The target was a DinB family protein from Deinococci.

Target sequence: MNQELKTFYDLAKDTRAGVLDWLETLPPEVFTLEHEQFAYGSLRNIYAHIADCYLWWVGAVGLGLEQNVIKAKEVSELREAFSKLDATINEALGSFDSLDEPFSWTSPKGYKEILTRRWLILHPITHEFHHKGQALALARVLGHSHPGNPDTDLVTPKAIGEIK

Starting binder sequence: SAIMRSVTPDELELAQAYARGWNDYVYNGMDEDEDEAKARYERAKDEALDAFLREHGLATPEGRARMKTKMDQAAEWLINT

Predicted structure:
Amino acid sequence: MNQELKTFYDLAKDTRAGVLDWLETLPPEVFTLEHEQFAYGSLRNIYAHIADCYLWWVGAVGLGLEQNVIKAKEVSELREAFSKLDATINEALGSFDSLDEPFSWTSPKGYKEILTRRWLILHPITHEFHHKGQALALARVLGHSHPGNPDTDLVTPKAIGEIK
Amino acid sequence: SAIMRSVTPDELELAQAYARGWNDYVYNGMDEDEDEAKARYERAKDEALDAFLREHGLATPEGRARMKTKMDQAAEWLINT
Repeated sequence: MNQELKTFYDLAKDTRAGVLDWLETLPPEVFTLEHEQFAYGSLRNIYAHIADCYLWWVGAVGLGLEQNVIKAKEVSELREAFSKLDATINEALGSFDSLDEPFSWTSPKGYKEILTRRWLILHPITHEFHHKGQALALARVLGHSHPGNPDTDLVTPKAIGEIK
Repeated sequence: SAIMRSVTPDELELAQAYARGWNDYVYNGMDEDEDEAKARYERAKDEALDAFLREHGLATPEGRARMKTKMDQAAEWLINT
């Protein structure tokens, strides 16, 4: 198991927990409120898409699992979806080897790419932070600015004994 | 990605319209009848494709089939990344 990828994902997961906590403080109608200038439209849709990206690249492409699209109406359902996909990510971190060996892949619709297993892990993580930035911007546009988390990109590690 | 380097700017706009339709169907369609939401999505794709084909002088059965395949592939990348 690559420890650096594991640590990166665990810190991303802890960062996500803080965002989900904040999203839960918003009025439910704000969570699903759409703005035409934002991809996916709403905070709910952005975070469902983040989860779907992990499940697609790591779960379906990397592990050969059947993919189901995340449908979550409220934050508690997002938490459940991320909790389940954490098991998928940990399975990949434990089983992927030859991380930098290129392989050819053909999508279900037939386009072709050359990928690596390292990319399958890294892309969803960096993609999450890309969309986290979009979500914070969208919330500000909707009048519900994030309170300025001092760990804006990645949370600092917790005290010794709290870090997994 | 290889697929995104293969599309023209106008083709990219069509693929983006496909991806927006999918995102609306999947994420906003939860309160609708599934068959109706899916039919609306498929109609929106067909309308956008046919308009594109007319604009570019490709409105033949062969032109339509080729562009539909290319746009389904490009949209699949956009939806999943």

Every structure and every outcome here came from computational prediction, and none was measured in an experiment.

We began with two swaps in the binder, S1T and Q73E, and the modelled interface deteriorated. Q73, in the binder's fourth helix, had hydrogen-bonded to the backbone of target K109. Glutamate still lay against target K109, G110 and Y111 but lost that bond, perhaps because it cannot donate one. T1 gained a hydrogen bond to target E113 while neighbouring binder A2 lost its own. The template, meaning the best design so far, remained the starting sequence.

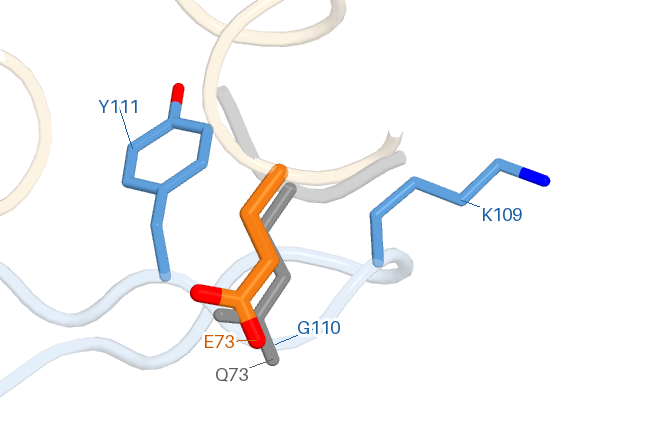
Q73E beside target K109, G110 and Y111, with the old side chain in gray, the new one in orange and target residues in blue. Here and below, any dashes link polar atoms that lie close in one sampled model; the description keeps to bonds found in a majority of the models.

The next step combined D72G with Q73Y and was predicted to impair binding. Tyrosine covered the same target patch as glutamine, without the hydrogen bond to K109. Binder position 72 only grazed that lysine before or after, though glycine may have loosened the helix. A salt bridge from binder E34 to target K71 also disappeared, and we kept neither swap.

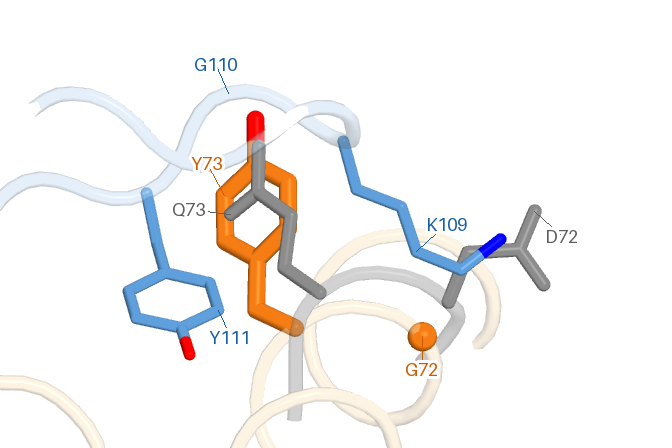
Q73Y and D72G with target K109, G110 and Y111.

With V26A and M30I, predicted binding was improved. In the binder's second helix, alanine largely withdrew from target V69, which binder W22 and Y27 now reached. In the following loop, isoleucine kept methionine's contacts with target K71, A72 and K73 but left R44. Binder N23 also gained a hydrogen bond to the backbone of target Y40. Smaller side chains may have let the helix settle differently, and the pair entered the template together.

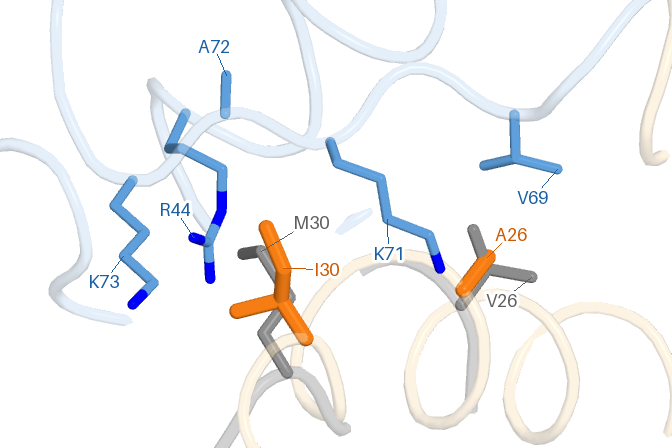
M30I and V26A with target R44, V69, K71, A72 and K73.

Then came I3E, Y27F, D31L and L78E, which were strongly disfavored by the calculation. The binder could no longer be placed reliably. The swaps removed the hydroxyl that bonded to target D52 and the charge that paired with target K73, and put acids where hydrophobic residues had sat near target Y111 and Y40. Any of these could have mattered, and all were dropped.

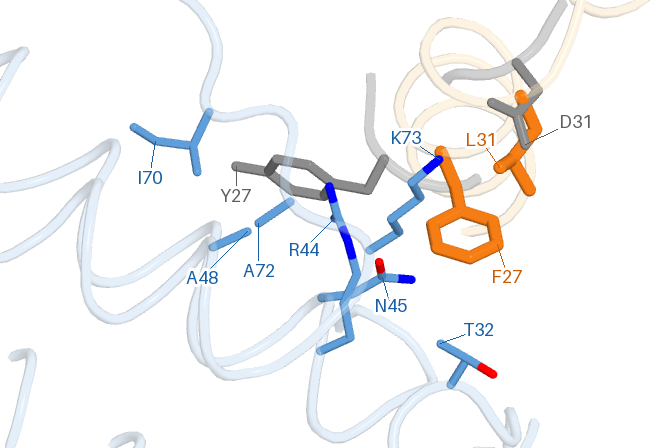
Y27F and D31L with target residues including R44, N45, A48 and K73.

Y27I together with N28A was predicted to be harmful. Binder Y27 had rested against target A48, H49 and D52, which the shorter isoleucine no longer reached. Binder N28 had hydrogen-bonded to target E34, R44 and N45, as suits an amide that both donates and accepts, and alanine could replace none of that. The template stayed as it was.

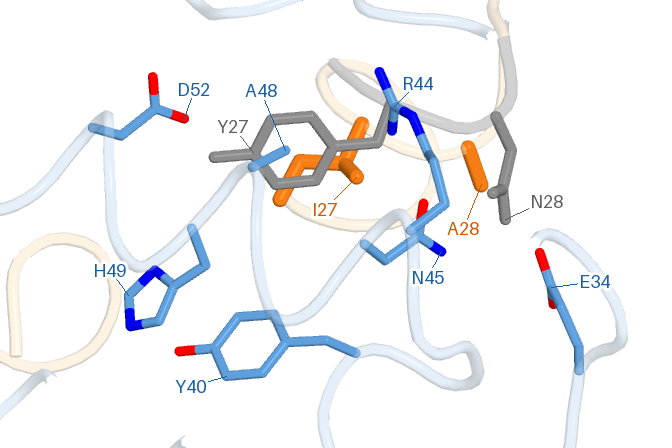
Y27I and N28A with target E34, Y40, R44, N45, A48, H49 and D52.

Near the binder's C-terminus we tried I79L and N80A, and predicted binding was reduced. Position 79 lost its backbone hydrogen bond to target H49. Alanine at 80 touched target W57 and added a backbone bond to H123, but gave up asparagine's contact with W56. Leaving that tryptophan uncovered may have been part of the cost, and the pair was discarded.

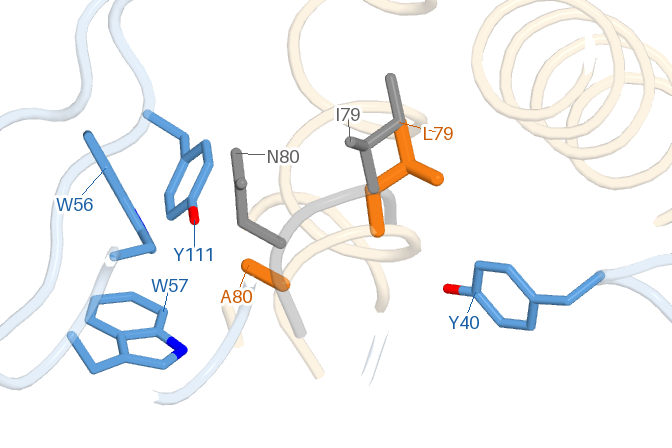
N80A and I79L with target Y40, W56, W57 and Y111.

The step with N28Y and E76W was predicted to impair binding severely, leaving no trustworthy arrangement of the complex. Besides N28's network, it disturbed binder E76, which had hydrogen-bonded to target S107 and the backbone of K109. Large aromatic rings probably fitted poorly at one or both of these polar sites, so we returned to the template.

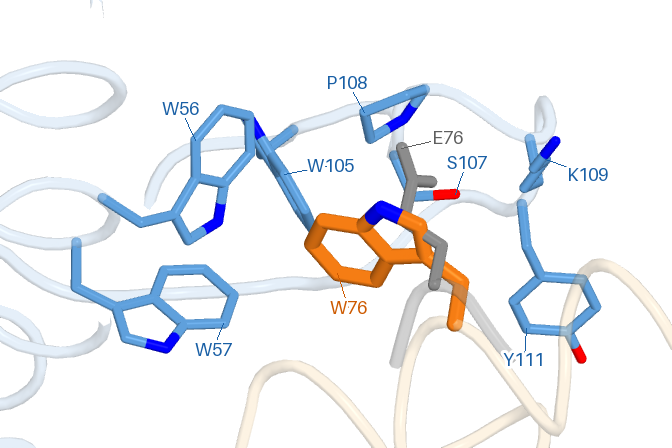
E76W with target residues including S107, P108, K109 and Y111.

After I3K, A26M, N28Q and E76S, the modelled interface deteriorated sharply. Again the calculation could not settle on a placement. Glutamine kept the amide at 28 but lengthened it, and serine at 76 was perhaps too short to reach target S107. With a charge added beside target Y111 and bulk beside V69, no single cause could be identified. None of these swaps was retained.

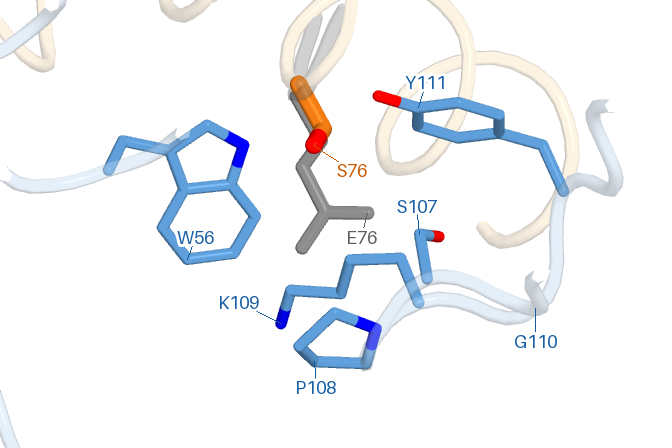
E76S, laid onto the earlier design's pose, with target S107, P108, K109 and Y111.

I3T with Y27L was predicted to be very harmful. Threonine lost isoleucine's hydrophobic contact with target Y111. Leucine filled part of tyrosine's site, against target N45, A48 and H49, but offered nothing to D52. Binder K45 also came close to target K109, an unfavorable meeting of positive charges. These changes may have added up, and the template was left alone.

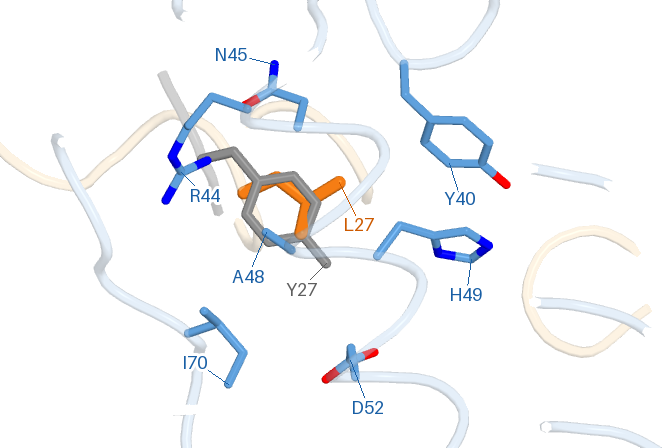
Y27L with target Y40, R44, N45, A48, H49 and D52.

For F52Y and N80H, the modelled interface improved. Binder position 52, in the third helix, stayed clear of the target with either ring. Histidine at 80 kept the contacts with target W56 and W57 and added a hydrogen bond to target D52, while binder Y27 lost its bond to that aspartate. A polar ring beside tryptophans seemed the likelier contributor, although it was not tested alone. Both swaps joined the template.

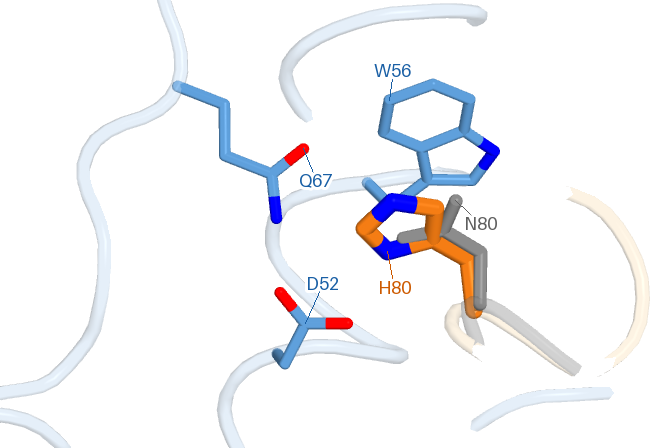
N80H with target D52, W56 and Q67.

E11Q and R40K left predicted binding essentially unchanged. These binder positions, in the second and third helices, had no lasting contact with the target before or after. Elsewhere, binder N23 moved against target N45, and binder D24 approached the like-charged target E34. With no clear gain, we kept the existing template.

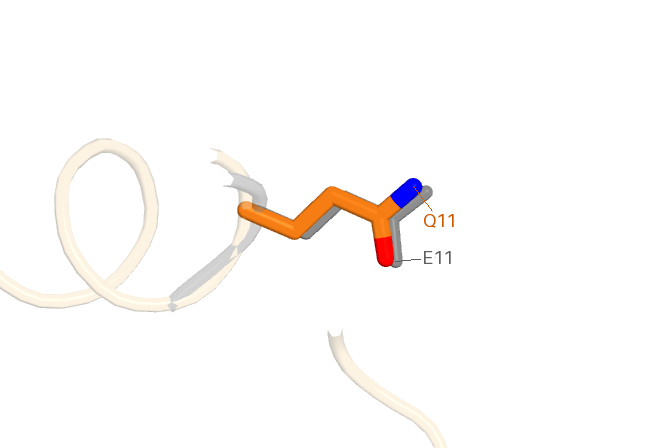
E11Q, with no target residue close enough to be drawn.

E11Q returned alongside A19V, G29S and T81H, and this set was favored by the calculation. Q11 remained away from the target. Valine at 19 reached target Y40, which alanine had not, and serine at 29 supplied a hydrogen bond to target K71, as did the backbones of binder Y25 and A26. The terminal histidine traded threonine's contacts with target H123 and H127 for W57 and W119. The added contacts plausibly shared the credit, and all four swaps went into the template.

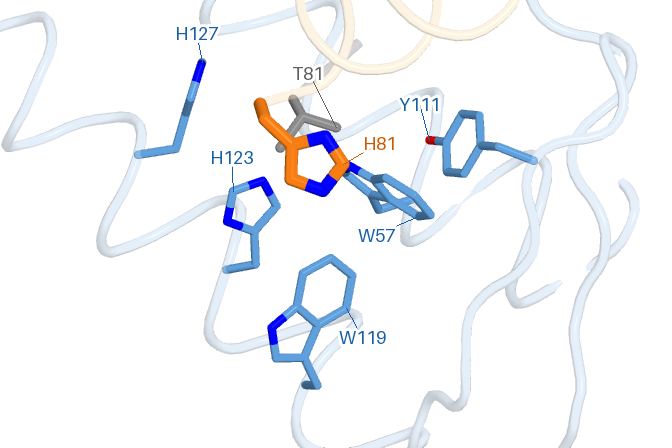
T81H with target W57, Y111, W119, H123 and H127.

A26G, Y27I, Q73I and H80F were together predicted to be harmless, though no improvement. Isoleucine at 27 left tyrosine's site for target R44, and isoleucine at 73 lost the hydrogen bond to target K109. However, G26 made a backbone bond with target A72, F80 lay against target D52, W56 and Q67, and binder W22 took up bonding to target D52. Such rearrangement may have offset the losses, suggesting that neither Y27 nor Q73 was indispensable. We did not carry these swaps forward.

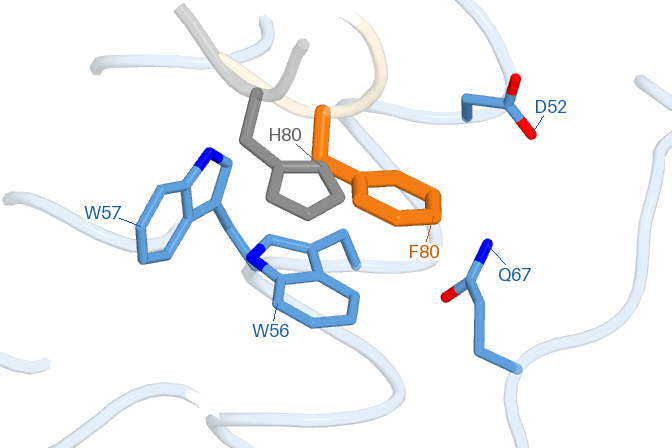
H80F with target D52, W56, W57 and Q67.

Under Y27W and D72S, predicted binding was reduced. Serine touched target K109 as aspartate had, though without the complementary charge. Tryptophan occupied much of tyrosine's site but lost target D52, while binder V19 and N23 lost interactions with target Y40. The larger ring may have nudged the second helix aside, and the template stood.

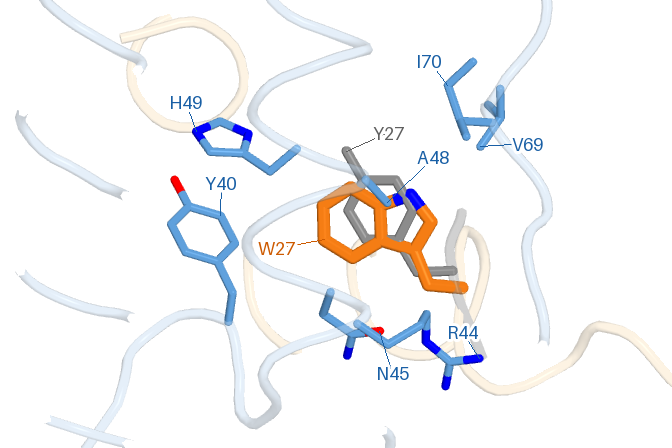
Y27W with target residues including Y40, R44, N45, A48 and H49.

N28F with E76K was heavily disfavored by the calculation, which produced no dependable complex. Phenylalanine could not make asparagine's side-chain hydrogen bonds, and lysine put a positive charge where glutamate had lain against target K109. Either could account for the result, and both were set aside.

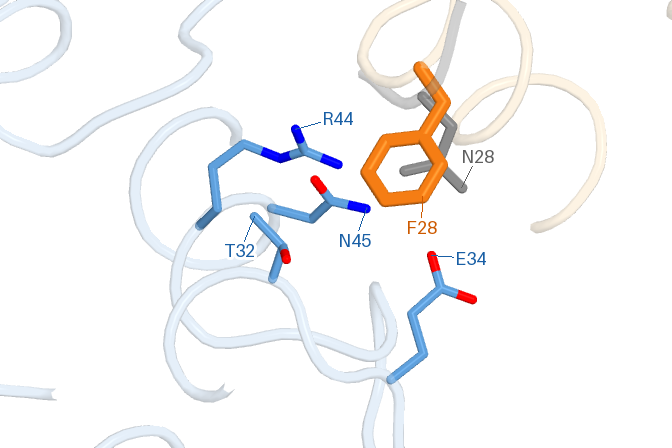
N28F, laid onto the earlier design's pose, with target T32, E34, R44 and N45.

The best design overall therefore carried E11Q, A19V, V26A, G29S, M30I, F52Y, N80H and T81H. Its interface was modelled with confidence, and its predicted binding was far better than at the start.

Final binder sequence: SAIMRSVTPDQLELAQAYVRGWNDYAYNSIDEDEDEAKARYERAKDEALDAYLREHGLATPEGRARMKTKMDQAAEWLIHH

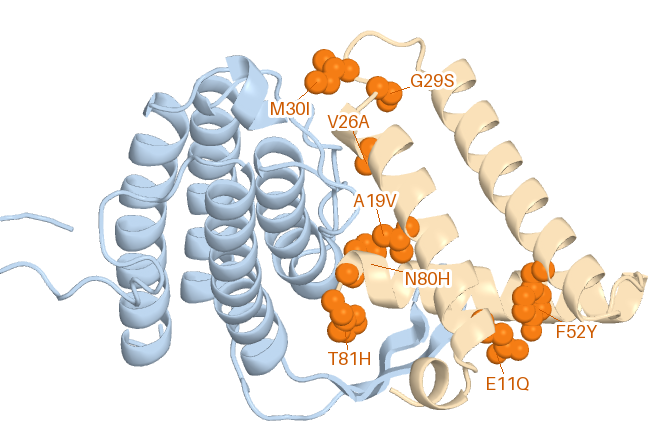
The whole final complex, with the target in pale blue, the binder in pale orange and side chains that differ from the start as orange spheres.

So what did this target want? The predictions favored two main binder regions. In the second helix and following loop, they favored asparagine at 28 for target E34, R44 and N45, and tyrosine at 27 to span target Y40, A48 and H49 and bond to D52. Around these sat valine at 19 and asparagine at 23 against target Y40, and alanine at 26, serine at 29, isoleucine at 30 and aspartate at 31 along the target loop from V69 to K73.

At the binder's other end, they favored glutamine at 73 and glutamate at 76 for the target's S107 to Y111 turn, and rings, preferably histidines, at 80 and 81 against target W56, W57 and W119. Isoleucine at binder position 3 helped cover target Y111.

The clearest thing to avoid was replacing binder N28 and E76 together, which was always strongly disfavored. Polar or charged residues at position 3 appeared only in strongly disfavored designs, and replacing Y27 at best broke even. Because swaps always came in groups, these were preferences of combinations, with each residue's share inferred.